The binder, an 85-residue helical minibinder, covered a patch of β-strands and adjoining loops on a UrcA family protein from Alphaproteobacteria. That surface mixed small side chains and an exposed tryptophan with acidic and basic residues.

Target sequence: MLVAAAVATSAVETWTAGDDGLTQRFAEDLRLATAAMTGPPLRATIAQIEPTSGGKWITTVTFRRAGRDIYVARCTRKERDLPQCAQRAAAAAERLLRKVR

Starting binder: GLEEIIRQVRKVFKRGNRRKIVRITNVVAAYVEREEFEELMRLKRAFLRGELSAKKLGKVVVKLARRYITSPSRQAHLQSVLDSN

Predicted starting complex, target first:
């Protein structure tokens, strides 16, 4: 029997370009942080998280709407602080959704 | 313009720099449509497992870049990754 799970779909659709644990964990953090957001559809493509010299990691999230790039969120933090990058990307998504006229 | 960017992409895939190859692939993946995104991710994973050569992955990435990295802003994004170490 179909359970009516027509839960409102987030305006943010996350595409994840990495299978490694850091990227997958970051993607889940971003999905959770954006789950309640509403508005016109916004695609967020998450690039594989990249190491840098000095023990930090770079996250890159490209936001696209209707085939147009509207923002790239890049964030560099130590591994333990990558959740801060997810929160910053989510804040960017919220801001982009608010700007819709 | 785009042809110079494509030449640089080909050079990256010829040299076998795994990290740069993956980063270039990720930039292109941000701009393709759903079916091509899914295919590109499958091929990238096969490359990382040693099941697909850099040459073969590069042919697909170049094809998609020609099709999708057509605006100045998309080209600037790809160029910035090409320019990074």
């Amino acid at each position: 029997m179909l359970v009516a799970a027509a839960v409102a779909t987030s305006a943010v659709e996350t595409w994840t370009a990495g299978d490694d644990g850091l990227t997958q964990r970051f993607a889940e953090d971003l999905r959770l942080a954006t789950a309640a957001m509403t508005g016109p559809p916004l695609r967020a493509t998450i690039a594989q998280i990249e190491p840098t010299s000095g023990g930090k990691w770079i996250t890159t999230v490209t936001f696209r709407r209707a085939g147009r790039d509207i923002y790239v969120a890049r964030c560099t933090r130590k591994e333990r602080d990558l959740p801060q990058c997810a929160q910053r990307a989510a804040a960017a998504a919220e801001r982009l959704l608010r700007k819709v006229r | 313009g785009l042809e110079e960017i494509i030449r640089q992409v080909r050079k990256v895939f010829k040299r076998g720099n795994r990290r740069k190859i993956v980063r270039i692939t990720n930039v292109v993946a941000a701009y393709v449509e759903r079916e091509e995104f899914e295919e590109l991710m499958r091929l990238k994973r096969a490359f990382l497992r040693g099941e697909l050569s850099a040459k073969k992955l590069g042919k697909v990435v170049v094809k998609l870049a020609r099709r999708y990295i057509t605006s100045p802003s998309r080209q600037a994004h790809l160029q910035s990754v090409l320019d990074s170490n």

All structures and binding outcomes here came from computation, and none was measured. Each mutant was built on, and compared with, the best design so far, called the reference.

## Mutant 1: A30Y and L48S

Binder A30, in helix 2, grazed target T45 and R64, while L48 in helix 3 had no steady target contact. The pair was predicted to weaken binding severely and was dropped. No reliable pose emerged. Tyrosine may have crowded the strands, or serine may have cost the binder internal packing.

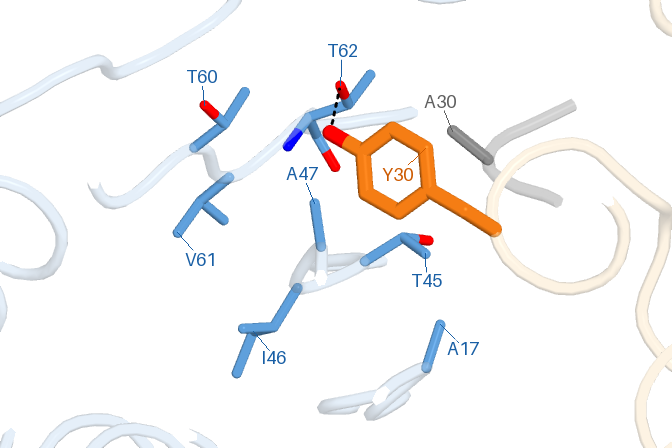
A30Y near target T45, A47 and T62, with the old side chain gray, the new one orange and target residues blue. The close-ups each come from a single predicted structure, whose polar contacts are dashed; a bond that most other predictions lack is treated as absent in the text.

## Mutant 2: Y31R and R45E

Binder Y31, in helix 2, lay against target T62 and made a backbone hydrogen bond to target R64. Binder R45, in helix 3, had no lasting partner. This mutant underperformed in silico and was set aside. Its pose was uncertain, though an arginine beside target R43 and R64 could plausibly have been repelled.

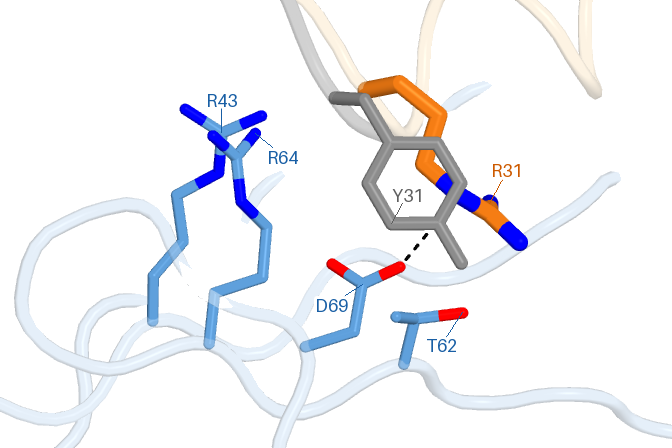
Y31R with target R43, T62, R64 and D69.

## Mutant 3: K44R

Binder K44, in helix 3, made no consistent contact with the target. Arginine left predicted binding essentially unchanged, so the reference stood. R44 reached target D19 while binder Y31 lost its packing on target T62, perhaps an even trade.

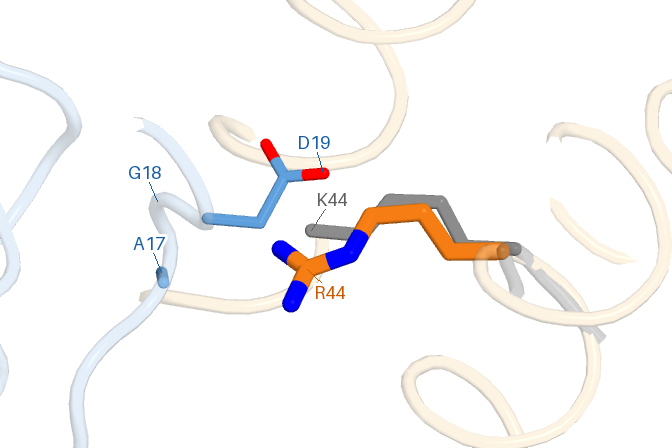
K44R near target A17, G18 and D19, with the old binder laid onto the new pose.

## Mutant 4: F37Y

Binder F37, in helix 3, rested on target W15 and A17. The substitution was predicted to weaken binding and was not kept. The complex could not be placed with confidence. Tyrosine adds only a hydroxyl, which may have been hard to accommodate against this nonpolar patch.

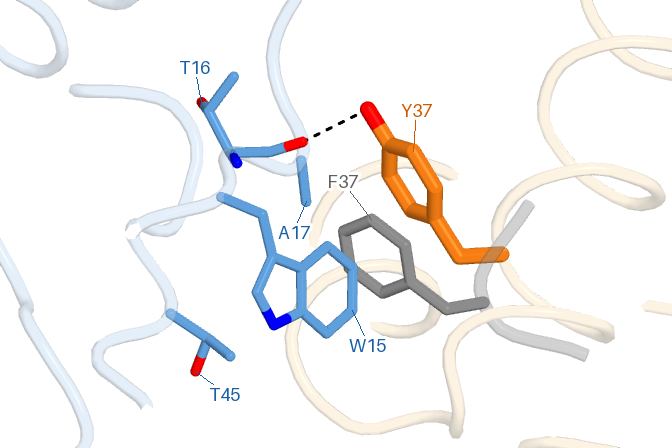
F37Y with target W15, T16, A17 and T45.

## Mutant 5: Y68F and Q75M

Neither binder Y68 in helix 4 nor Q75 in helix 5 touched the target steadily. The mutant outperformed the reference by a wide margin in silico and replaced it. The new side chains made no steady target contact either. Elsewhere, binder A29 gained a backbone hydrogen bond to target R43, binder K44 hydrogen-bonded to target Q48, and binder R74 packed on target D69. The more hydrophobic residues may have settled the binder's own fold, but their separate effects were unknown.

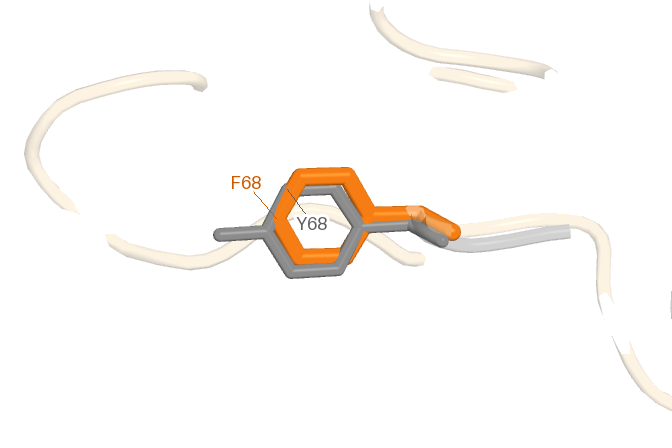
Y68F, with no target residue close enough to draw.

## Mutant 6: R19V and R74Y

Binder R19, in helix 2, hydrogen-bonded to the backbone of target P51. Binder R74, in helix 5, packed on and formed a salt bridge with target D69, despite the nearby positive charge of target R64. Predicted binding weakened sharply, and both substitutions were discarded. Neither new residue held the target, and the hydrogen bonds from binder A29 and K44 disappeared. Removing two polar anchors probably loosened the interface.

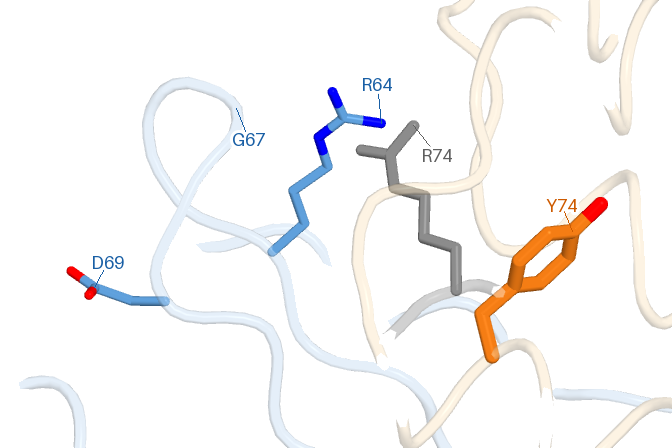
R74Y with target R64, G67 and D69.

## Mutant 7: R34I and F37L

In helix 3, binder R34 paired with target E13 and lay on W15, while binder F37 covered target W15 and A17. The mutant underperformed badly in silico and was rejected. I34 still touched target W15 but could not form the salt bridge, and L37 reached only target A17. Binder A29 and A30 also lost their backbone bonds to target R43. The smaller aliphatic pair seemed a poor match for an aromatic ring with an acid beside it.

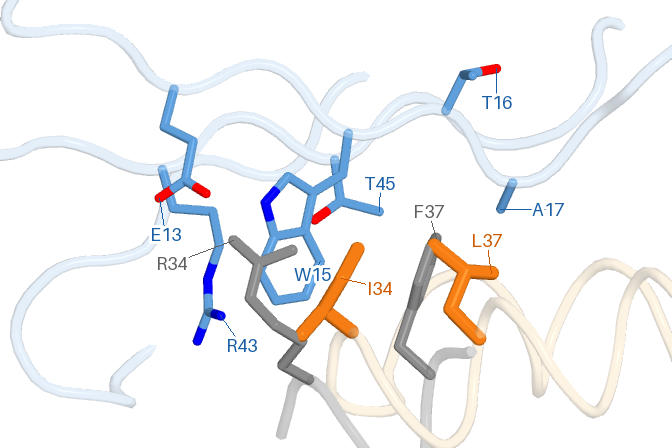
F37L and R34I with target E13, W15 and A17.

## Mutant 8: R23N and A30Q

In helix 2, binder R23 lay against target E50 in a salt bridge. Binder A30 now packed on target T45 and T62, its backbone bonded to target R43. A large predicted weakening of binding ruled this pair out. No dependable pose was found. Asparagine could not supply the charge, and glutamine may have been too long for alanine's place.

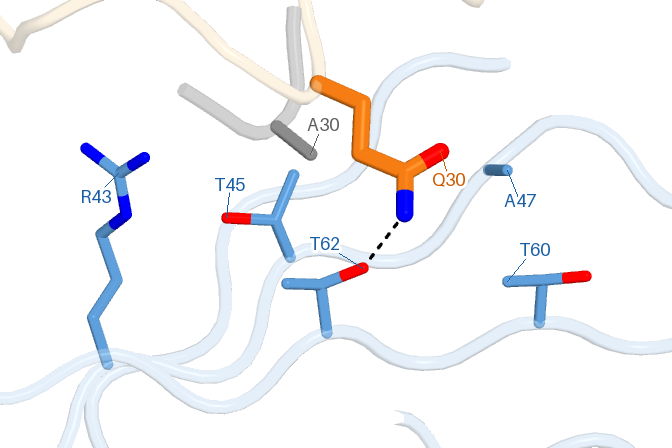
A30Q with target R43, T45, A47 and T62.

## Mutant 9: A30L and R45K

Binder A30 sat against target T45 and T62 and bonded to R43, and binder R45 now touched target D19. The substitutions were predicted to weaken binding, leaving the reference in place. The pose shifted: L30 met target T45 and A47 without the R43 bond, and K45 had no steady partner. Leucine may have pushed helix 2 out of position, as binder R23 also lost its packing on target E50.

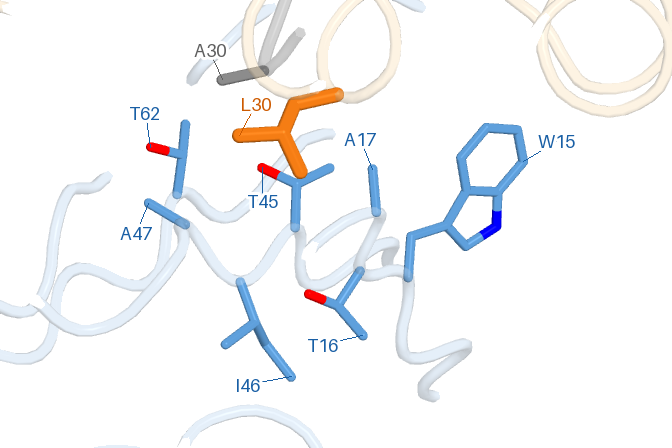
A30L with target T45, A47 and T62.

## Mutant 10: R18P

Binder R18, in helix 2, had no regular contact with the target. In silico, the proline mutant underperformed heavily and was dropped. P18 made no steady contact either, yet the pose moved and binder A29 and A30 lost their backbone bonds to target R43. Proline lacks an amide hydrogen and restricts the backbone, so it may have distorted this helix.

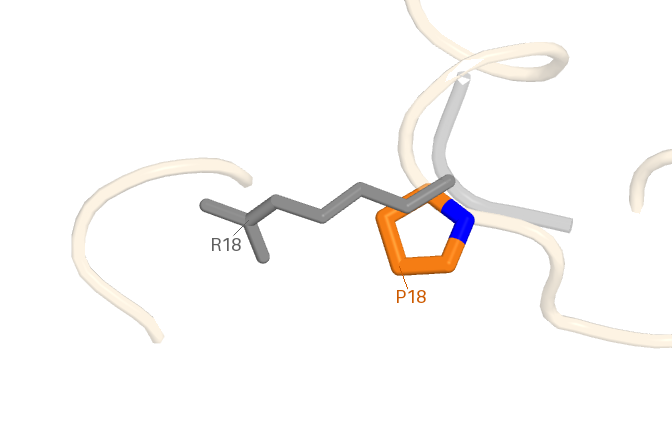
R18P, with the old binder laid onto the new pose and no target residue near enough to draw.

## Mutant 11: R74Y and H77S

In helix 5, binder R74 paired with target D69, while binder H77 touched target V72 and hydrogen-bonded to the target's own R74. Binding was predicted to weaken greatly, and the reference was retained. S77 kept the hydrogen bond but not the packing, and Y74 had no steady contact. Binder S71 and S73 bonded to target D69 instead, while binder V32 and E33 let go of target R64. Both R74Y mutants had lost the D69 salt bridge, suggesting that it mattered, although neither isolated it.

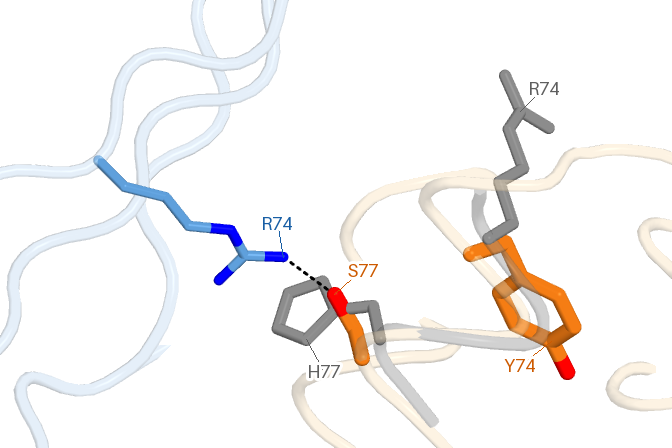
R74Y and H77S with target R74, the old binder laid onto the new pose.

## Mutant 12: R19K and E33N

Binder R19 bonded to the backbone of target P51, and binder E33, in the loop after helix 2, formed a salt bridge with target R64. This pair underperformed in silico and was not carried forward. K19 only brushed target P51, and N33 scarcely reached target W15 and R43. Losing the acid opposite R64 was a likely cost, though lysine may also have been a poorer hydrogen-bond donor here.

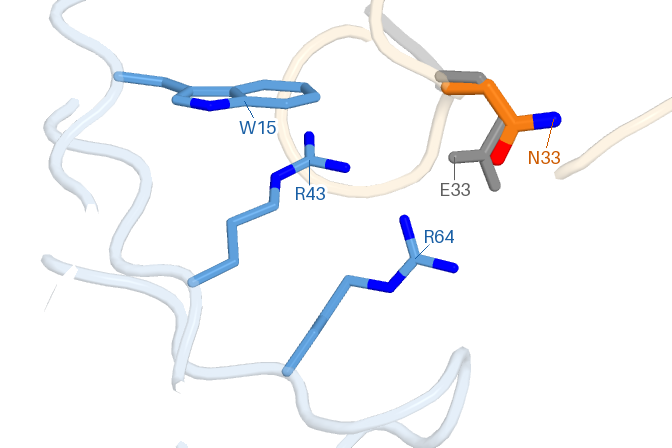
E33N with target W15, R43 and R64.

## Mutant 13: A30I

Binder A30, packed on target T45 and T62 and bonded to R43, was this time changed alone. Isoleucine was predicted to weaken binding drastically and was rejected. I30 touched only target A47, and the backbone bonds from binder positions 29 and 30 to target R43 were gone. The larger side chain apparently prevented the close approach those bonds needed.

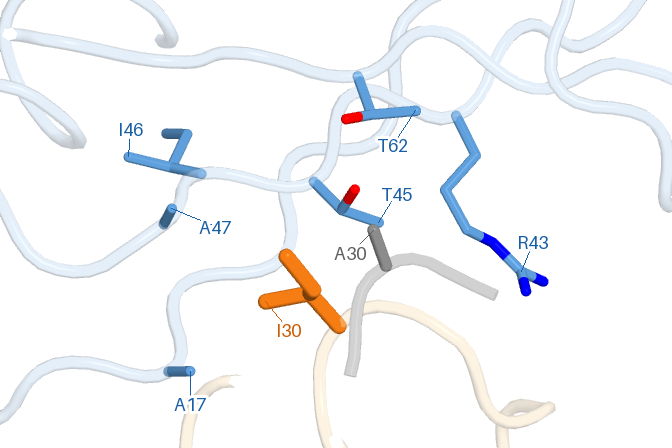
A30I with target R43, T45, A47 and T62.

## Mutant 14: A29Q and V32Y

Binder A29, in helix 2, made a backbone hydrogen bond to target R43, and V32, in the following loop, made such bonds to target R43 and R64. The mutant fell far short of the reference in silico and was discarded. Without a trustworthy pose, the cause stayed unclear. A polar residue at 29 or a bulky ring at 32 could have disturbed this closely held stretch.

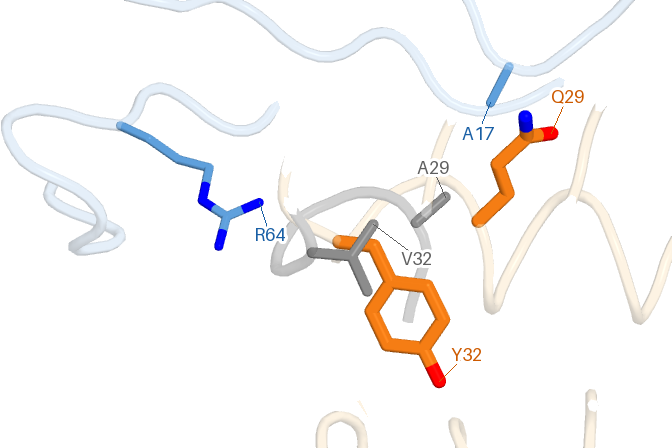
V32Y and A29Q with target A17 and R64.

## Mutant 15: R34Q and F37Y

Binder R34 engaged target E13 and W15, and binder F37 packed on target W15 and A17. Together the substitutions were predicted to weaken binding markedly, and neither was kept. Q34 packed on and hydrogen-bonded to target W15, and Y37 retained both of phenylalanine's partners, but the E13 salt bridge vanished and the pose shifted. F37Y had already underperformed alone on the earlier reference, so the lost charge was probably only part of the cost.

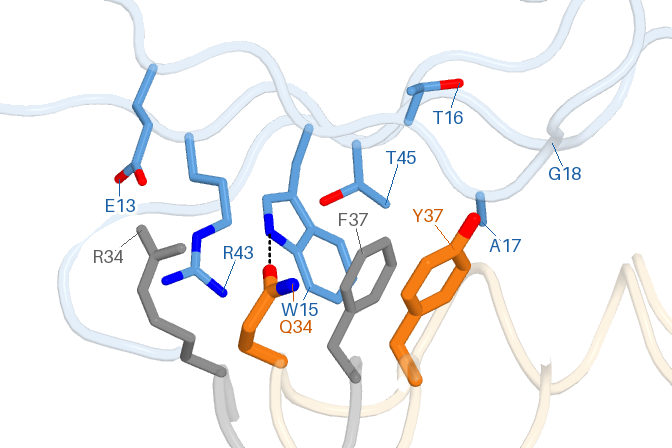
F37Y and R34Q with target E13, W15 and A17.

## Mutant 16: A30F and M41Q

Binder A30 lay on target T45 and T62 and bonded to R43, while binder M41, in helix 3, touched target A17. The mutant underperformed severely in silico, so the reference held. F30 spread across target T45, I46, A47 and T62, and Q41 bonded to the backbone of target T16. However, the pose shifted and binder positions 29 and 30 lost target R43. Broader packing apparently did not make up for a displaced helix.

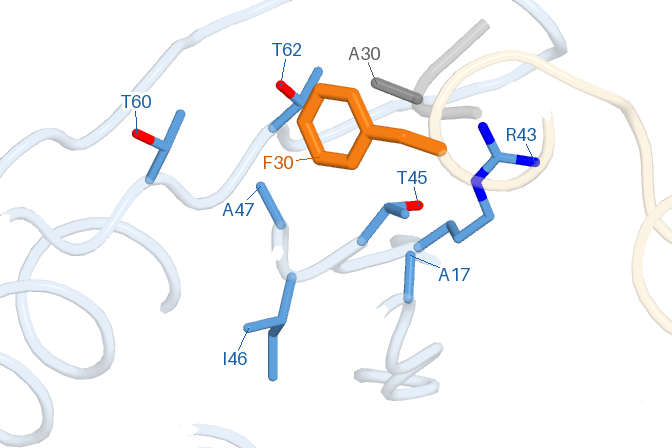
A30F with target R43, T45, I46, A47 and T62.

## Mutant 17: F47W

Binder F47, in helix 3, had no persistent target contact. Tryptophan was predicted to strengthen binding, and this mutant became the reference. W47 also stayed off the target, but binder N26 gained packing on target Q48 and a hydrogen bond to its backbone. The effect appeared indirect, possibly through altered packing between the binder's helices.

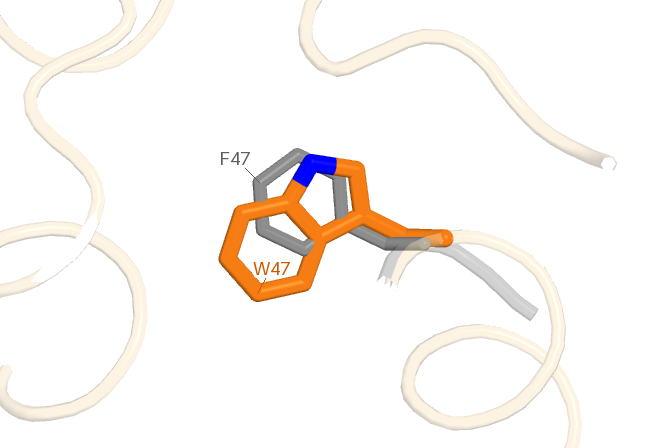
F47W, with no target residue within drawing range.

## Mutant 18: T25V and A29L

In helix 2, binder T25 had no steady target contact, and A29 held target R43 through its backbone. The pair outperformed the reference in silico and was adopted. L29 kept that bond and added packing on target A17, while V25 made no steady contact. Leucine's nonpolar reach offered the more direct explanation, though valine may have helped within the binder.

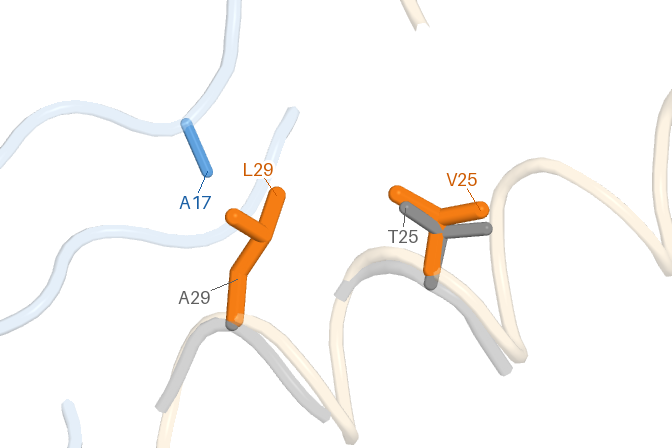
A29L and T25V with target A17.

## What the target wanted

The best design carried T25V, A29L, F47W, Y68F and Q75M. It far outperformed the starting binder in silico and had a confidently modelled interface.

Final binder: GLEEIIRQVRKVFKRGNRRKIVRIVNVVLAYVEREEFEELMRLKRAWLRGELSAKKLGKVVVKLARRFITSPSRMAHLQSVLDSN

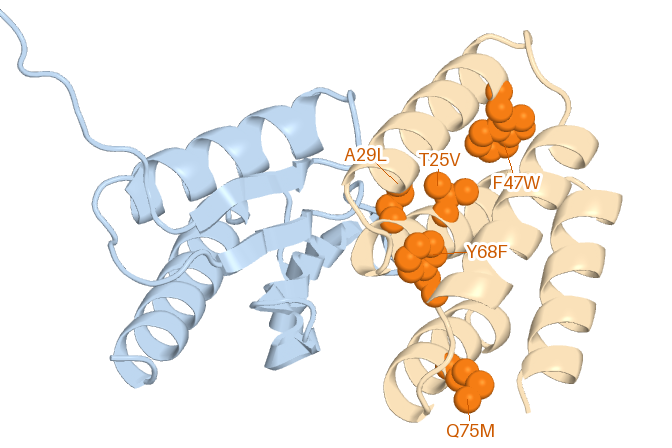
The final complex, with the target pale blue, the binder pale orange and side chains that differ from the start as orange spheres.

The predictions favored a close fit of binder residues 29 to 32, whose backbone hydrogen-bonded to target R43 and R64. Position 30, against target T62, did best as alanine: every larger residue underperformed, although only isoleucine was tested alone. Binder Y31 packed on target T62 and D69, and N26 supplied hydrogen bonds to target Q48 and E50. Target W15 and A17 suited nonpolar cover, with binder F37 on both and L29 and M41 on A17.

Around this centre, the predictions favored complementary charges: binder R23 with target E50, E33 with R64, R34 with E13, R45 with D19 and R74 with D69. Evidence for each came from paired substitutions, so their individual worth remained uncertain. More hydrophobic residues at binder positions 25, 47, 68 and 75 accompanied predicted gains without steadily touching the target. The changes to avoid, by these predictions, were bulk at position 30, a hydroxyl on the ring at 37, proline at 18 and loss of the salt bridges.